Q: The target is a PucR family transcriptional regulator from an Acidimicrobiia bacterium.

Target sequence: MLGGIIEYDERKDGRLLETLRVYFEANCSQQDAADQLFVHHKTVRYRLTRIEELSGLDLSKHEDRINLDLALKVQSVMDVLAAGV

Starting antibody Fv, numbered sequentially along each chain: VH: EVQLVESGGGLVQPGGSLRLSCAASGYTFSSYYMNWVRQAPGKGLEWVGRIEIDVGFAQYSGKFKGRFTISADTSKNTAYLQMNSLRAEDTAVYYCARARGEFSSSLAVWGQGTLVTVSS VL: DIQMTQSPSSLSASVGDRVTITCRSSQSLISRTGINYLEWYQQKPGKAPKLLIYKASRLESGVPSRFSGSGSGTDFTLTISSLQPEDFATYYCFQSLQPPLTFGQGTKVEIK

The predicted pose of the binder on its target:
């Protein structure tokens, strides 16, 4: 689910995973996410389109948003554990 | 080969204007942010601003407060720094620098720089 | 704005010395994904800067392994484990977390 996004960010030095987290934190507001990320809202939209392509999910669908948000929380725990070891 | 070449530097009087060009080659121009960084003689590096080329959105250090404009022409693979109301303290070597990756702010590829001298 | 402060402003060292340069930011450089967006650049006189280290500790391709970066949050260190003649240069830290992007004032490494 997140694997394609993580791989893209590693390969392209991208910030898709961060963008997705900020998007959910901003109650799925592209403009509010753009303000927090210091980019244009069209850039957020473009990044979210890339996230949909890489994850195979549709951010307009409630269940897909829930699944991605859950995956992000799991990834956050994994990142903390890796930094601790 | 990824290459950036700045041009357009020179001598200008205070209050004058100058447009710098950054010709890019060897990569997909619109896929990376383009940054402008300057360095006054004997001084450190200073970030001027950047442009998200595909959407035409530019951001600047507040120090330049409406005097500088960053733009890009995708048909020419060229970014620009328009500098207006120039002051002596704007004398510097100006670099363009491409991001390391898409949406990255790390400055992996640099041009050779072009000197701007603002002198009465 | 995030301010970046380097220490020392200059140092003199001999070939073979271990050199340590520190950088402090006025606020944390950790992103929401836990990444420290801190870079180190090397600049020789008359030349453009060269990226050495990104994400605080990752070595850019082609950079010798004697260079290393460490630290997290607000405190970062560049270490050159055994200084070579080609390493006499000015070094800059840089935060890439958020605009306005900002450099430290630089640290000049000179021959003793």
């Amino acid at each position: 689910m997140l694997g394609g996004i993580i791989e893209y960010d590693e390969r392209k030095d991208g910030r898709l995973l961060e963008t997705l987290r900020v998007y959910f934190e901003a109650n799925c507001s592209q403009q509010d996410a753009a303000d927090q990320l210091f980019v244009h809202h069209k850039t957020v939209r473009y990044r979210l389109t890339r996230i949909e392509e890489l994850s195979g999910l549709d951010l307009s669908k409630h269940e897909d948003r829930i699944n991605l948000d859950l995956a992000l929380k799991v990834q956050s725990v994994m990142d903390v554990l890796a930094a601790g070891v | 080969e990824v290459q950036l070449v700045e041009s357009g530097g020179g001598l200008v009087q205070p209050g004058g204007s100058l447009r710098l060009s950054c010709a890019a080659s060897g990569y997909t121009f619109s896929s990376y942010y383009m940054n402008w960084v300057r360095q006054a003689p004997g001084k450190g590096l200073e970030w001027v601003g950047r442009i998200e080329i595909d959407v035409g959105f530019a951001q600047y250090s507040g120090k330049f407060k409406g005097r500088f404009t960053i733009s890009a022409d995708t048909s020419k693979n060229t970014a620009y720094l328009q500098m207006n109301s120039l002051r002596a303290e704007d004398t510097a070597v100006y670099y363009c620098a491409r991001a390391r990756g898409e949406f990255s702010s790390s400055l992996a590829v640099w041009g050779q720089g072009t000197l701007v001298t603002v002198s009465s | 704005d995030i301010q970046m402060t380097q220490s020392p402003s200059s140092l003199s060292a001999s070939v073979g010395d271990r050199v340590t340069i520190t950088c402090r930011s006025s606020q944390s450089l950790i992103s929401r994904t836990g990444i420290n967006y801190l870079e180190w650049y090397q600049q020789k006189p008359g030349k453009a800067p060269k990226l050495l280290i990104y994400k605080a500790s990752r070595l850019e391709s082609g950079v010798p392994s004697r260079f290393s970066g460490s630290g997290s949050g607000t405190d970062f260190t560049l270490t050159i484990s055994s200084l070579q003649p080609e390493d006499f240069a000015t070094y800059y830290c840089f935060q890439s977390l958020q605009p306005p992007l900002t450099f430290g004032q630089g640290t000049k490494v000179e021959i003793k």

A: Every effect on binding described here, like every structure, is computed rather than measured.

Q: Are heavy Y33S, E102L and S104V together deleterious to binding?

A: Yes, they are predicted to be severely deleterious. In the parent sequence, Tyr33 in CDR-H1 hydrogen bonds to target Arg47. In CDR-H3, Glu102 engages target Tyr8, Lys12 and Arg50, while Ser104 hydrogen bonds to target Asp13. The edits strip polar groups from all three positions, and no reliable binding arrangement emerges, so the blame cannot be divided.

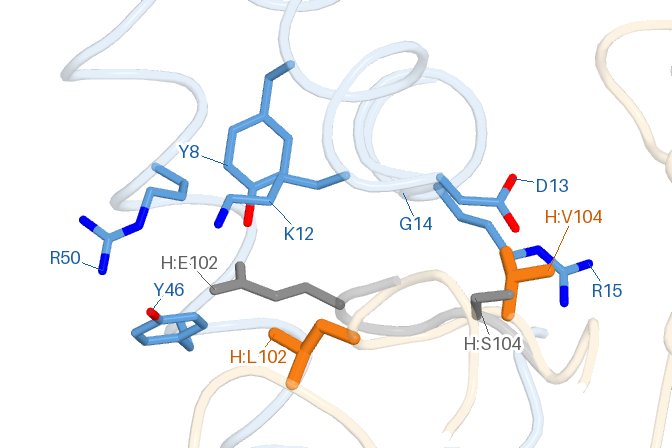
Heavy E102L and S104V near target Tyr8, Asp13 and Arg50, with old side chains gray, new ones orange and target residues blue. Each close-up shows one of several predicted models, with close polar atoms joined by dashes; a bond that most other predictions lack is treated as absent in the text.

Q: Before I put heavy S105R on the order sheet, does it hurt binding?

A: Yes, predicted binding suffers. Ser105 in CDR-H3 only grazes target Arg15. Arginine gains a hydrogen bond to the backbone of target Leu37, but it also lies against Arg15, and repulsion between the positive charges probably outweighs the gain.

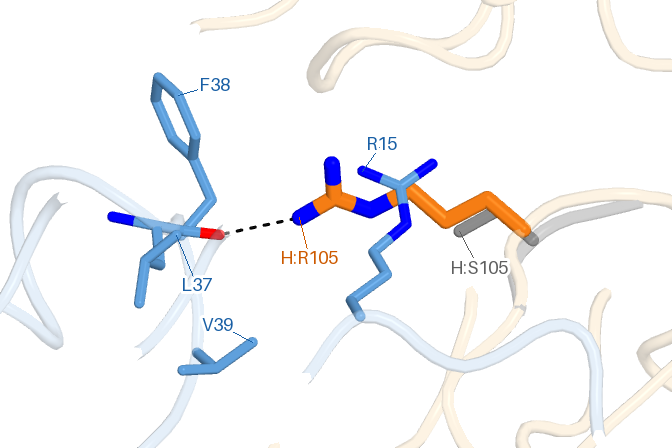
Heavy S105R with target Arg15 and Leu37.

Q: Were the binder to carry heavy F103Q, how would it fare against the parent sequence?

A: Better, by prediction, so this becomes the parent sequence. Phe103 in CDR-H3 rests against target Tyr46 and Arg47. Glutamine instead hydrogen bonds to target Tyr8 and the Arg15 backbone, while touching Gly14, Arg15 and Arg47. Its amide seems to satisfy polar groups that a phenyl ring cannot. The gain comes despite losing the salt bridge from heavy Glu102 to target Arg50 and the backbone hydrogen bond from light Ser96 to target Arg15.

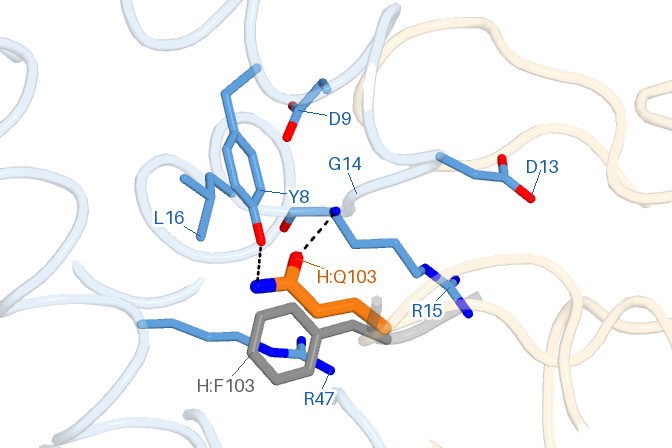
Heavy F103Q with target Tyr8, Gly14, Arg15 and Arg47.

Q: Does a variant with light R32F, S96T and P99I retain, exceed or fall short of the parent sequence's binding?

A: It is predicted to fall far short. Arg32 in CDR-L1 forms a salt bridge with target Glu25 and hydrogen bonds with Gln36 and, through backbone, Arg21. Phenylalanine keeps only the packing against target Val22. In CDR-L3, Thr96 and Ile99 make much the same contacts as their predecessors. Losing the arginine's polar network is a plausible cause, although that edit is not isolated.

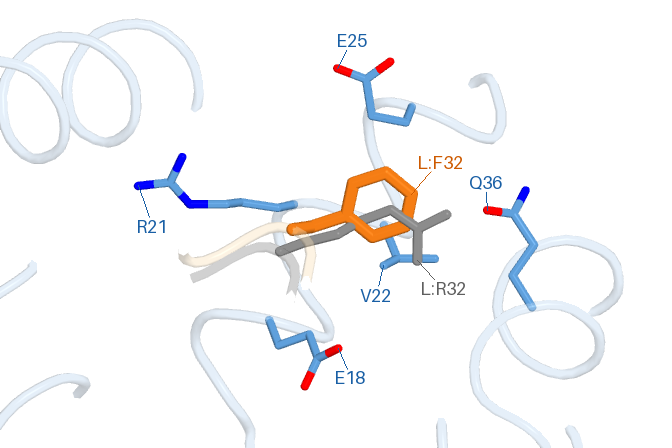
Light R32F with target Arg21, Val22, Glu25 and Gln36.

Q: I only have budget for variants that improve binding. Does light S31Q qualify?

A: It doesn't; predicted binding goes down. Ser31 in CDR-L1 lies just within reach of Glu18 on a target helix. The longer glutamine presses against that residue without gaining a hydrogen bond. The contacts do not clearly explain the loss.

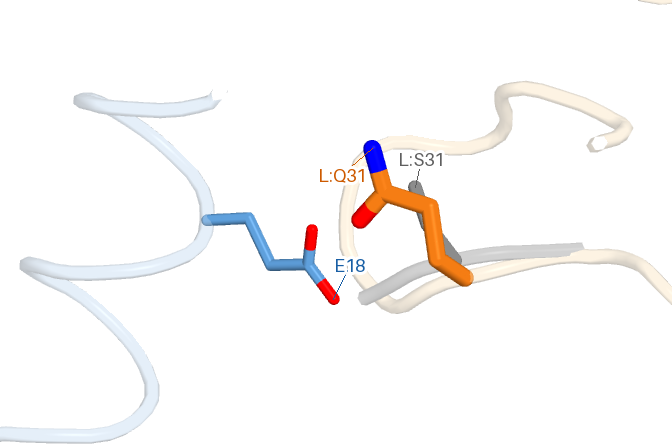
Light S31Q with target Glu18.

Q: Is heavy S105N deleterious to binding?

A: No, it is predicted to be advantageous, and it joins the parent sequence. Ser105 now has no consistent target contact, whereas asparagine brushes target Arg15, and light Ser96 recovers its backbone hydrogen bond to that residue. A modest, neutral amide may help settle the loops around Arg15 without the repulsion that arginine brought.

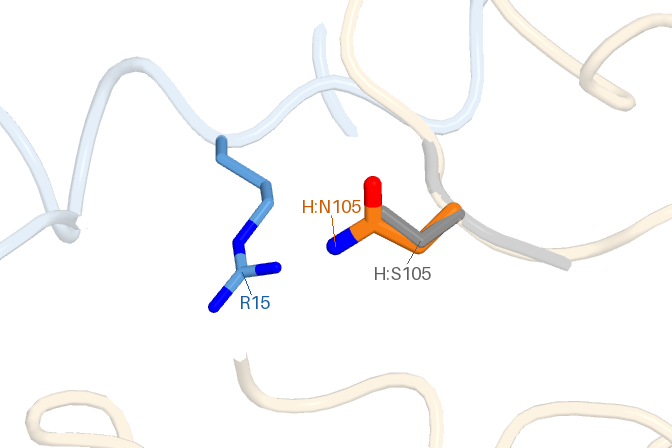
Heavy S105N with target Arg15.

Q: Before I order heavy Q103F and N105M with light L101F, do they hurt binding?

A: Yes, binding suffers badly in the prediction. Phe103 lies against target Tyr8, Leu16, Tyr46 and Arg47, but gives up glutamine's hydrogen bonds to Tyr8 and the backbone of Arg15 and Leu16. Neither Met105 nor light Phe101, in CDR-L3, holds a target contact. Heavy Arg100 also loses its salt bridge to target Asp13, and new contacts elsewhere evidently do not compensate.

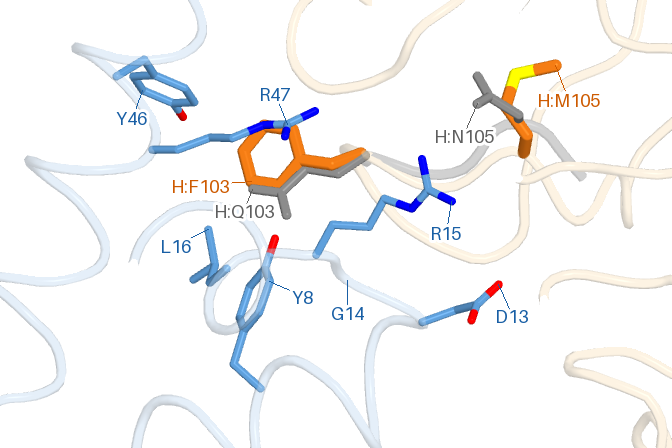
Heavy Q103F and N105M with target Tyr8, Arg15, Leu16 and Arg47.

Q: How would the binder fare with heavy Q103F alone?

A: Likely worse than the parent sequence, according to the model. The ring makes the same exchange of hydrogen bonds for packing, which supports the idea that this site prefers a polar side chain. The drop is smaller than in the previous variant, suggesting that one or both of the accompanying edits added to that loss.

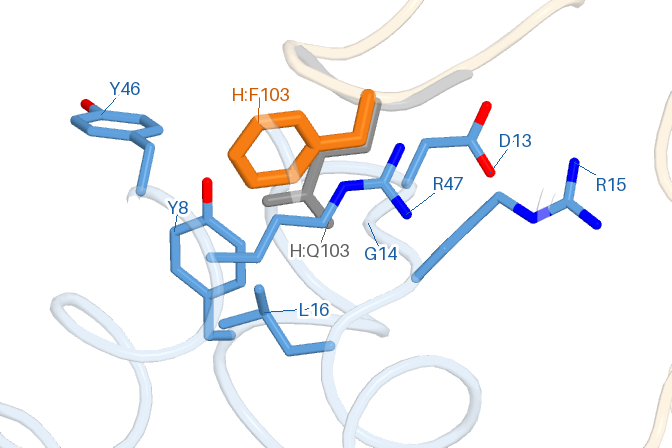
Heavy Q103F with target Tyr8, Arg15, Leu16 and Tyr46.

Q: Does a variant with heavy A99P, E102L and S106T retain, exceed or fall short of the parent sequence's binding?

A: It exceeds it in the prediction, and all three CDR-H3 edits are carried forward. Position 99 has no steady target contact before or after. Leu102 gives up glutamate's hydrogen bond to target Tyr8, and Thr106 skims target Asp13 as serine did.

The new contacts appear elsewhere: in CDR-H2, Asp54 and Val55 reach target Tyr46, and Gln59 hydrogen bonds to the Phe38 backbone. Proline restricts backbone motion, so a reshaped loop may seat the antibody better, but no single edit can be credited.

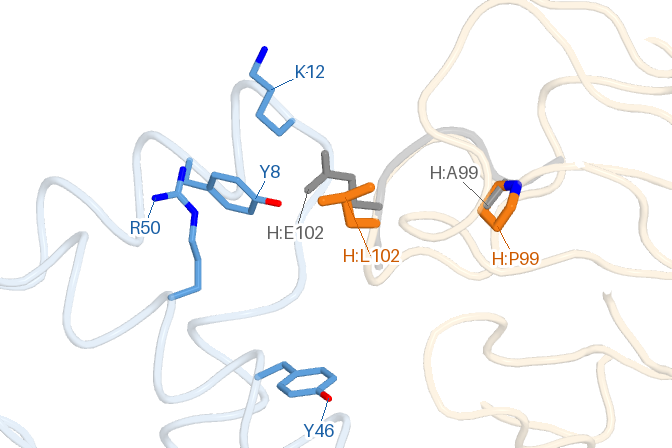
Heavy E102L and A99P with target Tyr8, Lys12, Tyr46 and Arg50.

Q: On a budget for improvements only, does heavy Y33W with E52N and S104H qualify?

A: It doesn't; predicted binding drops sharply. Trp33 touches target Val39 but loses tyrosine's hydrogen bond to Arg47. In CDR-H2, Asn52 keeps glutamate's bond to target Thr43 but loses the His40 backbone bond and the Val39 packing. His104 fills space against target Asp13, Gly14 and Arg15, where serine made only light contact. Lost hydrogen bonds and added bulk could both contribute.

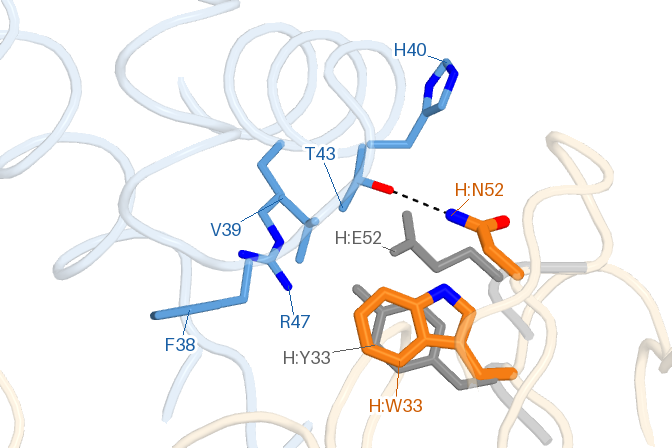
Heavy E52N and Y33W with target Val39, His40, Thr43 and Arg47.

Q: Is heavy V55K with light S31R and T33V deleterious to binding?

A: Yes, strongly so in the model. Heavy Val55 sits against target His40, Lys42 and Tyr46. Lysine trades Tyr46 for Thr43 and puts a positive charge beside Lys42. Light Arg31 gains a salt bridge to target Glu18, but light Val33 in CDR-L1 abandons threonine's contacts with target Leu17, Glu18 and Arg21 for Asp79. Heavy Tyr33 also loses its bond to target Arg47. The new salt bridge apparently cannot offset these changes.

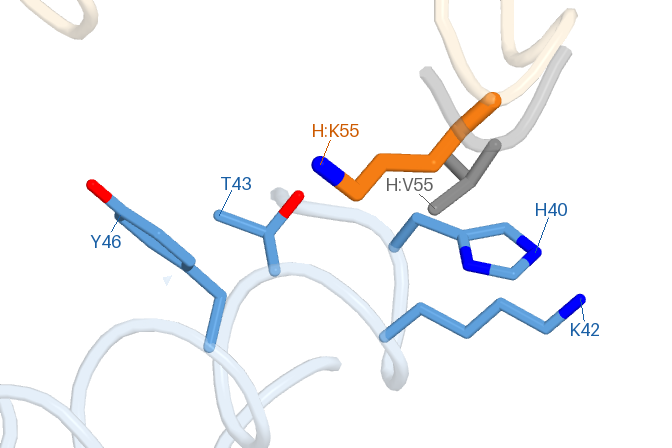
Heavy V55K with target His40, Lys42, Thr43 and Tyr46.

Q: Before heavy F57W goes on the order sheet, does it hurt binding?

A: No, it is predicted to be essentially neutral, and the parent sequence keeps phenylalanine. Either ring at this CDR-H2 position covers Val39 and His40 in a target loop. The larger one seems to fit, but it finds no new partner.

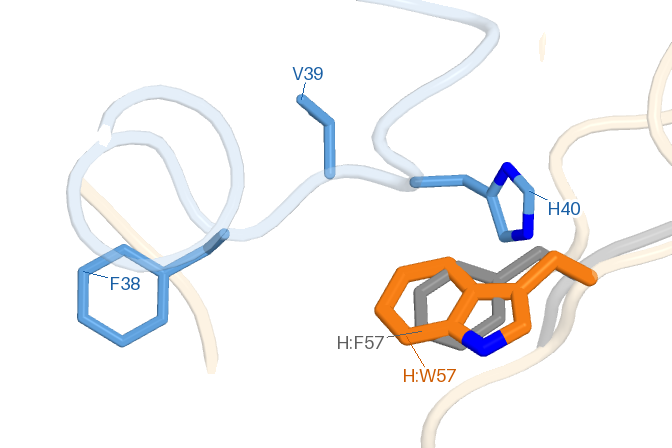
Heavy F57W with target Phe38, Val39 and His40.

Q: Were the binder to carry light S31Y, T33I and P99S, how would it fare?

A: Far worse than the parent sequence, by prediction. The model cannot place this variant with confidence, so its contacts are unknown. The edits enlarge Ser31 and Thr33 beside the target helix carrying Leu17, Glu18 and Arg21, and remove the proline that rests on target Phe38. Crowding or a looser CDR-L3 might be responsible.

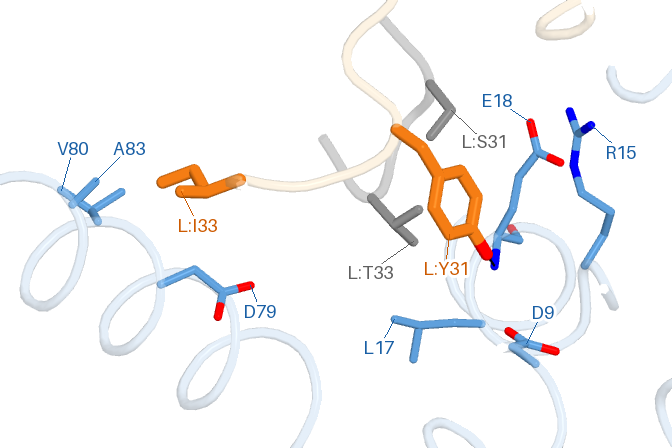
Light S31Y and T33I with target Leu17, Glu18 and Asp79.

Q: Does heavy R50K retain, exceed or fall short of the parent sequence's binding?

A: It is expected to fall short. Heavy Arg50 in CDR-H2 hydrogen bonds to the backbone of target Phe38, while lysine makes no lasting target contact. The charge is preserved, so arginine's reach and the geometry of its guanidinium group are probably what count.

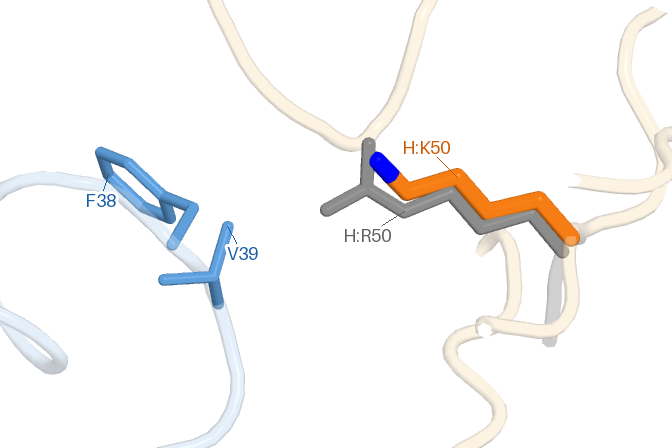
Heavy R50K with target Phe38 and Val39.

Q: If I pay only for improvements, does light S96G qualify?

A: It doesn't; computed binding falls steeply. Glycine keeps serine's backbone hydrogen bond to target Arg15, so the local contact does not explain the result. Farther away, heavy Asp54 and Val55 both leave target Tyr46. Glycine may make CDR-L3 more flexible and disturb how the two chains sit on the target.

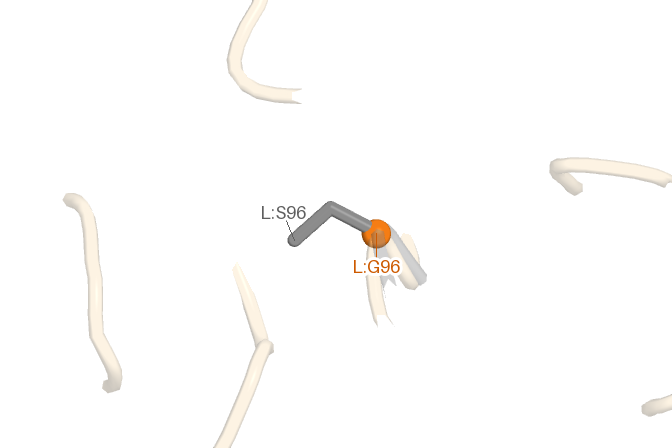
Light S96G, with no target residue close enough to be drawn.

Q: Is heavy S104V on its own deleterious to binding?

A: Yes, it is predicted to be highly deleterious. Ser104 lightly touches target Asp13 and Arg15, whereas valine puts a branched, nonpolar group against the charged Asp13. CDR-H2 also loses its contacts with target Tyr46 and the Gln59 bond to the Phe38 backbone. Both earlier variants that enlarged position 104 also fared poorly, so it probably needs to stay small.

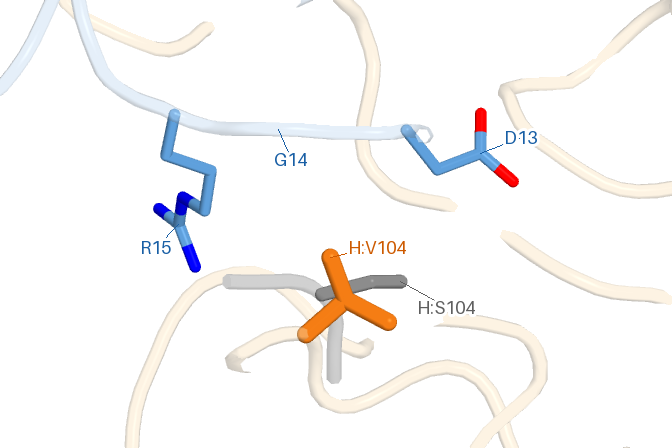
Heavy S104V with target Asp13, Gly14 and Arg15.

Q: Before I order heavy R50F, does it hurt binding?

A: Yes, predicted binding suffers greatly. Phenylalanine cannot donate arginine's hydrogen bond to the target Phe38 backbone and finds no stable contact in its place. Heavy Val55 also slips off target Tyr46. As with lysine, the missing bond is a likely cause, and losing the polar group altogether may add to the cost.

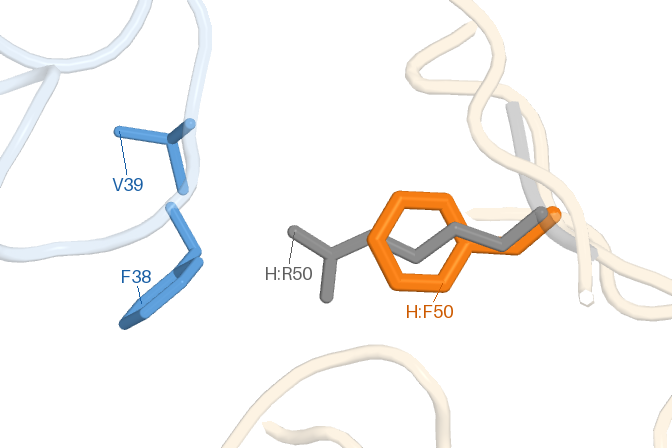
Heavy R50F with target Phe38 and Val39.

Q: Which design is best overall?

A: The one carrying heavy A99P, E102L, F103Q, S105N and S106T, all in CDR-H3, with the light chain unchanged. It is predicted to bind far better than the starting design, through a confidently modelled interface.

Final sequence: VH: EVQLVESGGGLVQPGGSLRLSCAASGYTFSSYYMNWVRQAPGKGLEWVGRIEIDVGFAQYSGKFKGRFTISADTSKNTAYLQMNSLRAEDTAVYYCARPRGLQSNTLAVWGQGTLVTVSS VL: DIQMTQSPSSLSASVGDRVTITCRSSQSLISRTGINYLEWYQQKPGKAPKLLIYKASRLESGVPSRFSGSGSGTDFTLTISSLQPEDFATYYCFQSLQPPLTFGQGTKVEIK

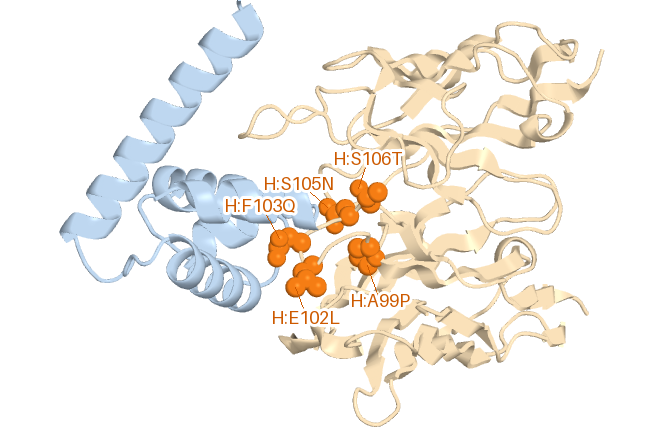
The final complex, with the target pale blue, the binder pale orange and side chains that differ from the start shown as orange spheres.

Q: What does this target want from a binder?

A: The predictions favor polar side chains around the target's Tyr8 to Leu16 stretch: glutamine at heavy 103 to reach Tyr8 and the Arg15 backbone, a small serine at 104 and a neutral asparagine at 105. Positive residues meet the acidic groups, with heavy Arg100 and light Lys55 at target Asp13, light Arg58 at Glu10 and light Arg32 at Glu25.

Around target Phe38 to Arg47, they favor hydrogen bonds from heavy Arg50, supported by Tyr33, Glu52 and Gln59. Packing comes from heavy Val55, an aromatic ring at heavy 57 and light Pro99. Several of these residues change only in combination or not at all, so their individual importance is less certain.

The predictions argue against positive charge at heavy 105, phenylalanine at heavy 103, bulk at heavy 104 or light 31, glycine at light 96, and replacing heavy Arg50, even with lysine.